# Fitting a nanobody to the strands and loops of a sensory rhodopsin transducer

The site on the sensory rhodopsin transducer from Aromatoleum aromaticum posed a problem of mixed chemistry. Its strands and loops placed leucines among charged and polar groups, so a binder had to cover hydrophobic surface without stripping those groups of hydrogen-bond partners.

Target sequence: MDPIGKRRWAIAEGYIPPSSPDASYELKSHEAACILNAGDRLAQIKITIFFTDREPAGPYLLTVPPRRTCHLRFDELDNPEPIPVNTPYSSVIESTVPVVVQHTRLDSRQAALALLTTIAYAD

Starting nanobody: QVQLVESGGGLVQPGGSLRLSCAASGFDVSRYLSAWFRQAPGKEREGVSWLSSNFGQETYVDSVKDRFTISRHNANNTVYLQMNMLKPEDTAIYYCAALDPRSTTDDFVLEYYWGQGTQVTVSS

Predicted structure:
């Protein structure tokens, strides 16, 4: 049975809000990709970050084990370089096996908290 | 010149431990997806463990989970595989590998840089 998902994904929206000082980890502003590997083979993931006015950053390399999920925070990517806050970006996420990618953002600069989520574009 | 050199293999009794080392030269191993593969006699080479370039993410196949530990020491550009509670079925040549950052989805080919391998034999 073919696993659910696709191997090439894009998130055309990206923005890491500036963090409130001293917010707990769960409440710090962040941007995340949620990657589901519902299949039986390891997913090897390559992420490339695109900007409006500079060359792309990356590749950022990681894995998602079979039958597992990964919730990665873009604000925590640092190898080869961190993604700047307060800067629009987009991402392309590639996988060696089919995965499903969903995007989330938490903006906690105000007590009312703002959260958004979308499914990524699959090619 | 990219090079990976494994060491630390040998003969060990069931239940024993070994620590494999993989010294990298010609590149910064922390920027690559590091991996250990193994090939048992008459079998295909199989992945055993992976260490990502971000978050320190460690991944293991089920057959070695909780027995093997992958790690990296950036100061000496070396990747390790600590193997505990070894079983006869762990007998294999173990290869260190690093994912080539030039790998692309255009050809969907993942190219690893490979070491020459080190033999691990587990027998009573």
């Amino acid at each position: 049975m073919d696993p659910i998902g696709k191997r090439r994904w894009a998130i055309a929206e990206g923005y890491i809000p500036p963090s409130s000082p001293d917010a707990s980890y769960e409440l710090k502003s962040h941007e995340a990709a949620c990657i589901l590997n519902a299949g039986d083979r390891l997913a090897q993931i390559k992420i490339t970050i695109f900007f409006t006015d500079r060359e792309p950053a990356g590749p950022y390399l990681l894995t998602v084990p079979p039958r597992r999920t990964c919730h990665l925070r873009f604000d925590e990517l640092d190898n080869p370089e961190p993604i700047p806050v307060n800067t629009p970006y987009s991402s392309v996420i590639e996988s060696t096996v089919p995965v499903v990618v969903q995007h989330t953002r938490l903006d906690s600069r105000q007590a009312a908290l703002a959260l958004l989520t979308t499914i990524a574009y699959a090619d | 010149q990219v090079q990976l050199v494994e060491s630390g293999g040998g003969l060990v009794q069931p239940g024993g431990s070994l620590r494999l080392s993989c010294a990298a030269s010609g590149f910064d191993v922390s920027r690559y997806l590091s991996a250990w593969f193994r090939q048992a006699p008459g079998k295909e080479r199989e992945g055993v463990s992976w260490l990502s370039s971000n978050f320190g993410q460690e991944t293991y196949v089920d057959s070695v989970k909780d027995r093997f530990t992958i790690s990296r020491h950036n100061a000496n550009n070396t990747v390790y595989l600590q193997m505990n509670m070894l079983k006869p079925e762990d007998t294999a040549i173990y290869y260190c590998a690093a994912l080539d950052p030039r790998s692309t989805t255009d050809d969907f080919v993942l190219e690893y840089y490979w070491g020459q391998g080190t033999q691990v034999t587990v027998s009573s």

Every structure and binding outcome described here was computed, not measured. Residues are numbered sequentially along each chain, without an antibody numbering scheme. Each trial mutated the parent sequence, meaning the best design up to that point, and was compared with it.

## CDR2 and the middle of CDR3

Trial 1, alanine in place of the binder's Phe55, registered no real change from the parent sequence in predicted binding. The CDR2 ring had rested against the target's Leu72, Glu76 and Leu77, whereas alanine only grazed Asp78. Losing that packing might have been costly, and the contacts did not explain why it was tolerated. Phenylalanine stayed.

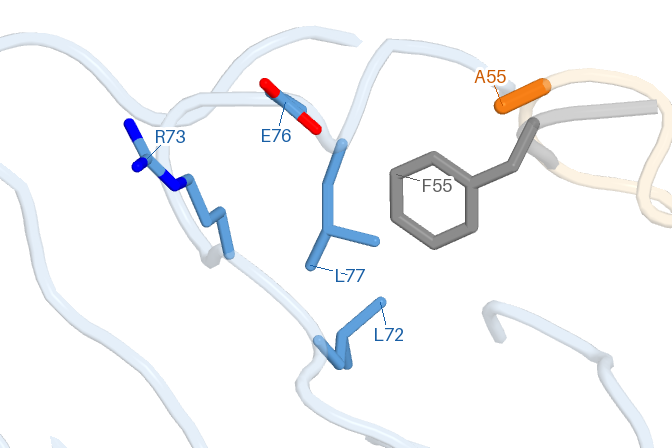
Alanine in place of Phe55 near the target's Leu72, Glu76 and Leu77, with the old side chain gray, the new one orange and target residues blue. Here and below, any dashes link polar atoms that lie close in one sampled model; a bond that most other predictions lack is treated as absent in the text.

With proline in place of Thr104 in trial 2, predicted affinity was neither gained nor lost. Both residues made only glancing contact with the target's Lys46, suggesting that this CDR3 position supplied little direct binding. The proline was not kept.

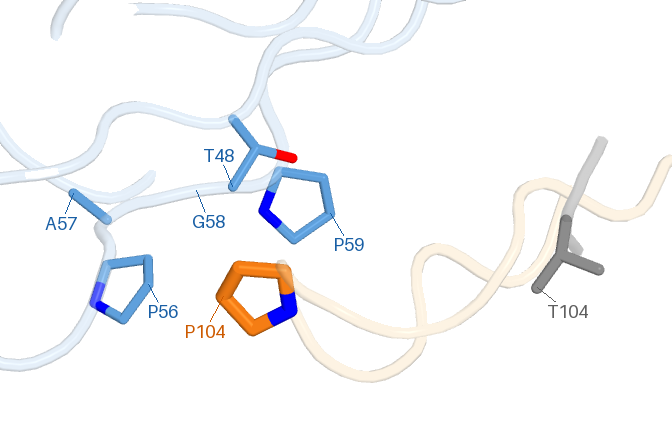
Proline in place of Thr104, with the old binder overlaid on the new pose, near the target's Thr48, Pro56 and Pro59.

Trial 3 predicted that, should threonine be put in place of Asp106, recognition of the target would improve. The aspartate had no steady partner, and threonine just brushed the target's Arg7. So light a contact hardly explained the gain, although removing an unpaired charge may have made it easier to bring CDR3 against the target. Thr106 entered the parent sequence.

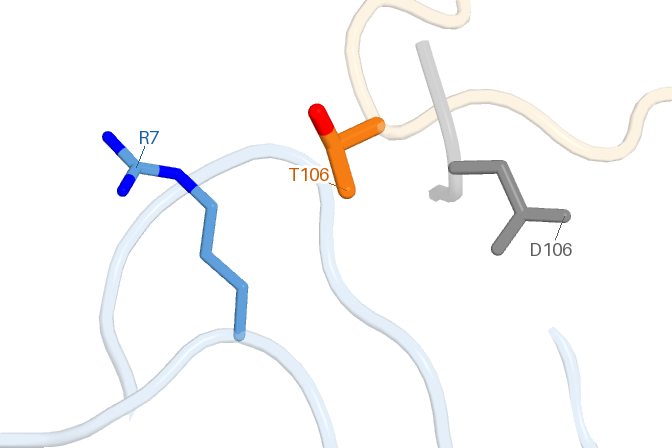
Threonine in place of Asp106 beside the target's Arg7, with the old binder overlaid on the new pose.

For trial 4, aspartate in place of Ser53 together with histidine in place of Val109, the model indicated impaired binding. The binder's Ser53 had hydrogen-bonded to the backbone of the target's Leu61 through both main chain and hydroxyl, and to Asn79 through its main chain. Val109, in CDR3, had no lasting contact. The mutant could not be placed reliably. A carboxylate cannot donate a hydrogen bond as a hydroxyl does, which made Asp53 a plausible cause, but the mutations were not separated. Both were dropped.

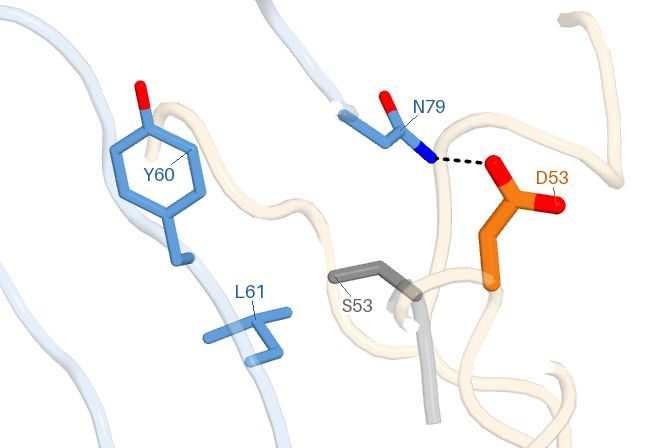
Aspartate in place of Ser53, with the target's Tyr60, Leu61 and Asn79.

## CDR1 beside the target's Pro80

Trial 5, tryptophan in place of Arg31, was a large regression in predicted binding. The binder's arginine had lain against the target's Pro80, and no trustworthy complex emerged with tryptophan. A rigid indole may have fitted poorly where a flexible chain had served.

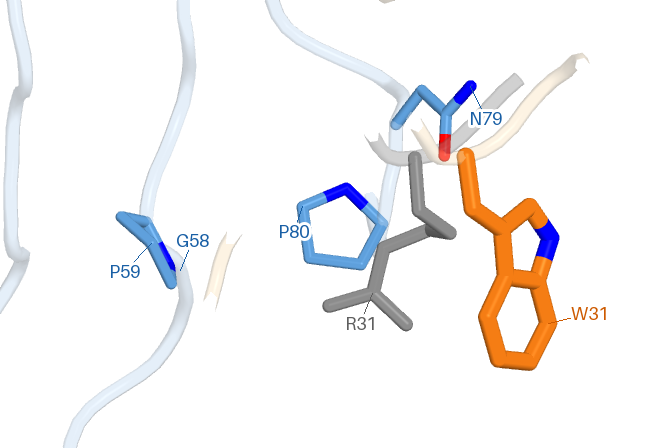
Tryptophan in place of Arg31, near the target's Pro59, Asn79 and Pro80.

As a result of threonine in place of Arg31 in trial 6, predicted affinity was lost, and the binding mode was again uncertain. Threonine may have been too short to reach the target's Pro80. Since a bulky and a small replacement both did worse, arginine's reach, flexibility or charge probably mattered, and it remained.

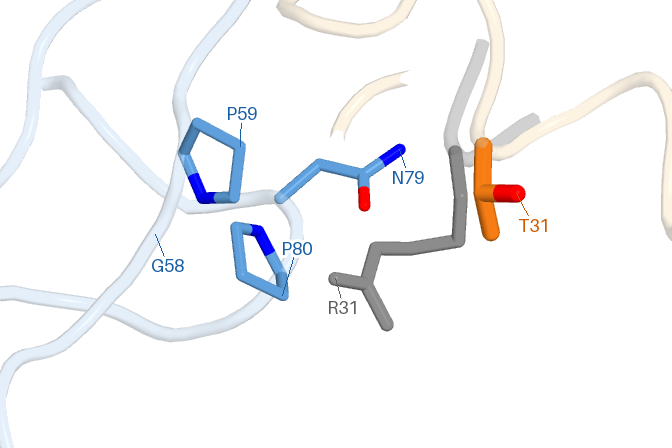
Threonine in place of Arg31, near the target's Pro59, Asn79 and Pro80.

## CDR2 and CDR3 across the target's strands

In trial 7, with serine in place of Asn54 and leucine in place of Thr105, recognition was expected to improve. The binder's Asn54 had packed against the target's Tyr60, Leu77 and Asn79 and hydrogen-bonded to the backbone of Asp78 and Asn79. Serine gave up the Tyr60 and Leu77 packing, kept those bonds and added one to the Asp78 side chain.

The binder's Thr105 had lacked a steady contact. Leucine settled against the target's Gln44, Ile45, Lys46, Glu94 and Thr96, and its backbone bonded to Glu94. Even polar side chains have carbon stems, which probably offered leucine a surface to cover. The binder's Pro101 also gained a backbone bond to Lys46, while CDR2 shed some peripheral packing. Neither mutation could be credited alone, and both joined the parent sequence.

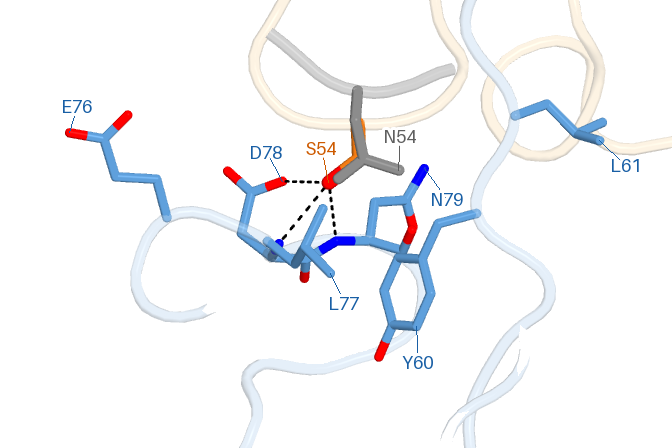
Serine in place of Asn54, with the target's Tyr60, Leu77, Asp78 and Asn79.

The model's verdict on trial 8, leucine in place of Tyr112, was severely impaired binding. This CDR3 tyrosine had both packed against and hydrogen-bonded to the target's Gln44. No dependable structure was obtained with leucine, which lacks the flat ring and hydroxyl that presumably suited the amide. Tyrosine was retained.

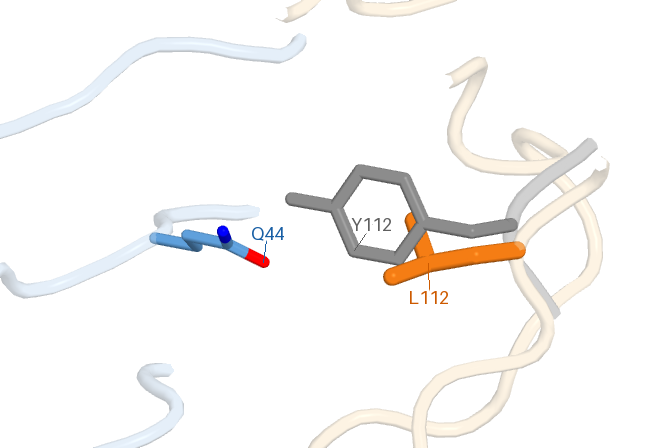
Leucine in place of Tyr112, beside the target's Gln44.

Trial 9, phenylalanine in place of Gln57, marked a computed regression from the parent sequence. The CDR2 glutamine had hydrogen-bonded to the backbone of the target's Thr63. Phenylalanine instead packed against Leu62, Cys70 and Leu72, and the binder's Phe55 regained contact with Glu76. The added packing apparently did not repay the lost bond, so glutamine stayed.

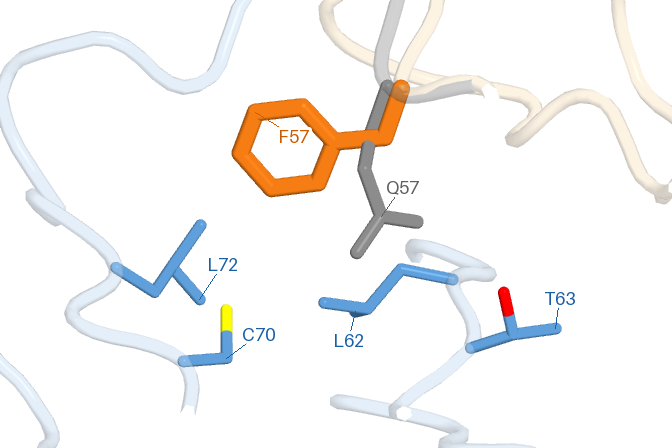
Phenylalanine in place of Gln57, among the target's Leu62, Thr63, Cys70 and Leu72.

With methionine in place of Thr104 in trial 10, much predicted affinity was lost. Threonine had by then been skimming the target's Glu94, and methionine merely skimmed Lys46. The telling changes lay elsewhere: the binder's Leu33 left Gln44, and its Ser53 and Ser54 lost hydroxyl bonds to the backbone of Leu61 and Asp78, respectively. Ser52 and Ser54 bonded to the Leu61 backbone instead. The long side chain may have shifted the whole binder, and it was discarded.

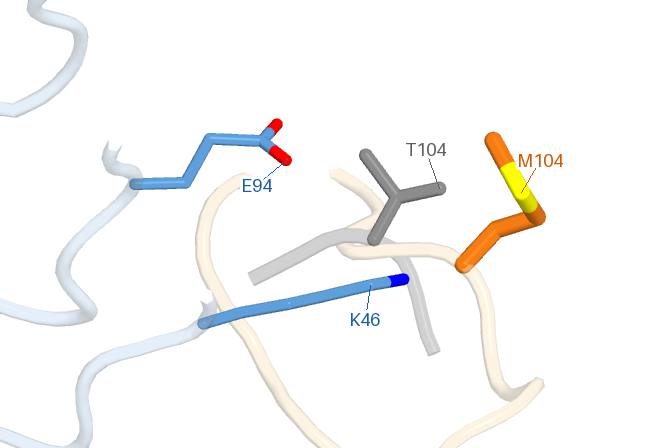
Methionine in place of Thr104, near the target's Lys46 and Glu94.

## The interface around the target's Leu61 and Leu62

Were lysine put in place of Arg31 and glycine in place of Leu33, trial 11 predicted, recognition would deteriorate sharply. The binder's Arg31 had touched the target's Pro80, while Leu33, also in CDR1, had covered Gln44, Leu61, Leu62 and Thr63. The mutant's position on the target was unresolved. Glycine would remove that central packing, but Arg31 had already proved sensitive, so either mutation could have contributed. Neither was kept.

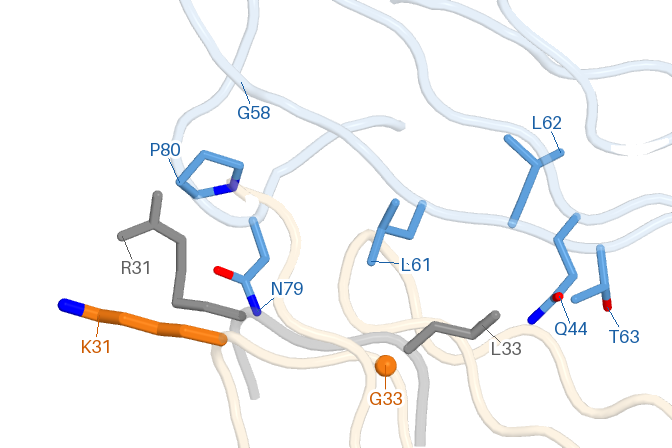
Glycine in place of Leu33 and lysine in place of Arg31, with the target's Gln44, Leu61, Leu62, Thr63 and Pro80.

Modelling of trial 12, tryptophan in place of Ser52, showed greatly impaired binding. The binder's serine had sat against the target's Leu62, and the mutant yielded no convincing arrangement. Although a leucine might seem a good partner for an aromatic ring, there was probably no room where CDR2 pressed against the strand. Serine remained.

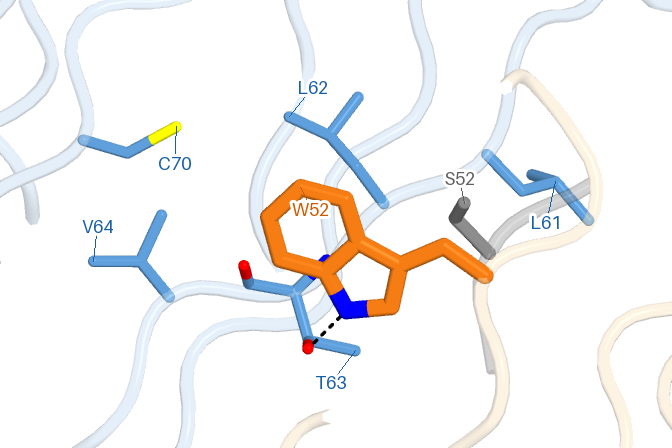
Tryptophan in place of Ser52, near the target's Leu61, Leu62, Thr63 and Cys70.

## The loops facing the target's Glu94 and Asn79

Trial 13, serine in place of Thr104, was a predicted improvement on the parent sequence. Like threonine, serine scarcely reached the target's Glu94, but the binder's Thr106 gained a backbone hydrogen bond to that residue. A smaller side chain may have let CDR3 settle closer. That reading fitted the penalty for long methionine and the tolerance of compact proline, although proline was tested in an earlier parent. Ser104 was carried forward.

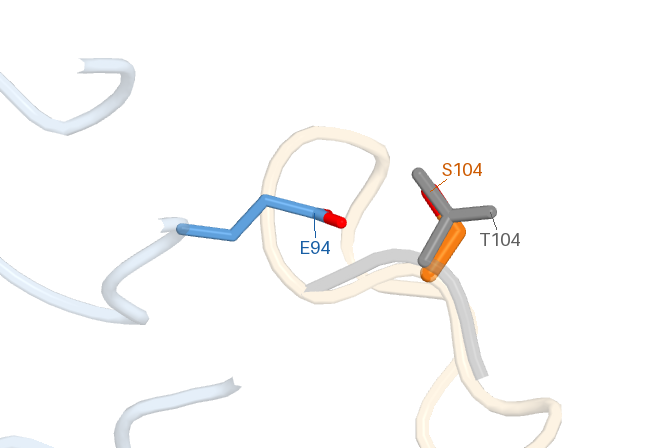
Serine in place of Thr104, beside the target's Glu94.

As a result of alanine in place of Ser30 in trial 14, computed affinity fell. The CDR1 serine had hydrogen-bonded to the target's Asn79 through both backbone and side chain, and alanine kept only the backbone bond. With no other contact changing, the missing hydroxyl was the likely cause. Serine was kept.

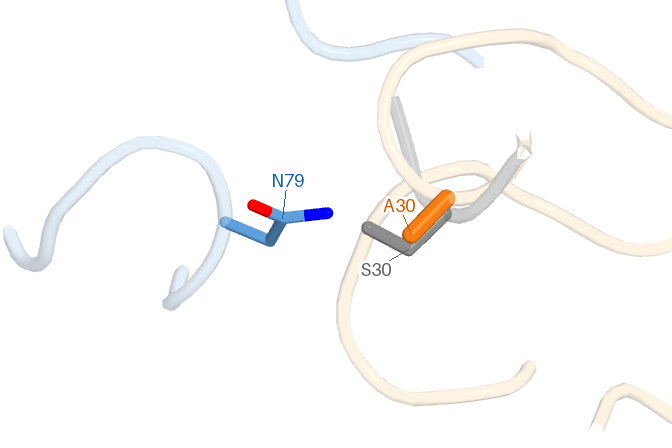
Alanine in place of Ser30, beside the target's Asn79.

Trial 15 forecast that, with arginine in place of Ser54, recognition would deteriorate greatly. The binder's serine had nestled against the target's Asp78 and Asn79, hydrogen-bonding to that loop. Arginine might in principle have paired with Asp78, but no reliable complex was predicted. It was probably too long for a spot that had accommodated asparagine and serine, and it was set aside.

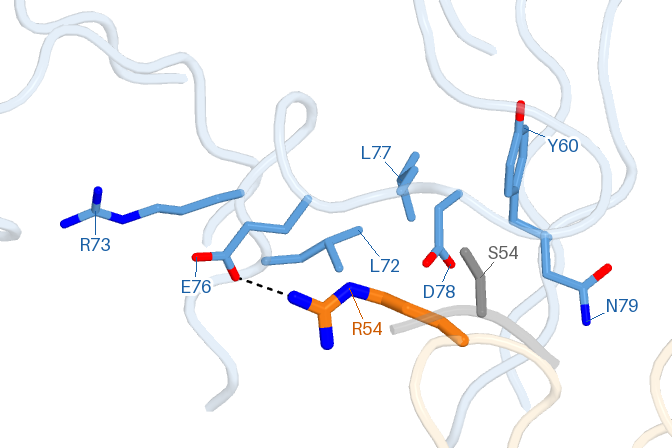
Arginine in place of Ser54, near the target's Tyr60, Leu77, Asp78 and Asn79.

## The assembled interface

The best design came from trial 13, with serine in place of both Asn54 and Thr104, leucine in place of Thr105 and threonine in place of Asp106. Its predicted binding was far better than that of the starting nanobody, and its interface was modelled with confidence.

Final nanobody: QVQLVESGGGLVQPGGSLRLSCAASGFDVSRYLSAWFRQAPGKEREGVSWLSSSFGQETYVDSVKDRFTISRHNANNTVYLQMNMLKPEDTAIYYCAALDPRSSLTDFVLEYYWGQGTQVTVSS

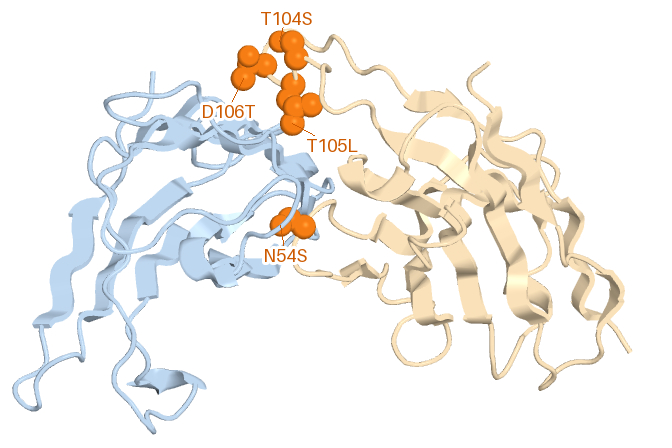
The whole final complex, with the target pale blue, the binder pale orange and side chains that differ from the start as orange spheres.

Along the target's Leu61 strand and Asp78–Asn79 loop, the predictions favored small polar binder residues at positions 30, 52, 53 and 54, with Gln57 bonding to the Thr63 backbone. They favored keeping Arg31 against Pro80 and Tyr112 against Gln44. Leu33 covered the central strands, though it was never tested alone, while the ring of Phe55 appeared dispensable in the starting design.

In the binder's CDR3, the favored combination was a small residue at 104, leucine at 105 and neutral threonine at 106. Together these brought the backbone within hydrogen-bonding reach of the target's Arg7 and Glu94, with leucine spread over the Gln44–Lys46 and Glu94–Thr96 stretches. The predictions argued against bulk at binder positions 52, 54 and 104, and against trading away the side-chain hydrogen bonds at 30, 57 and 112. Added hydrophobic contact featured in a gain where it came with those polar bonds intact.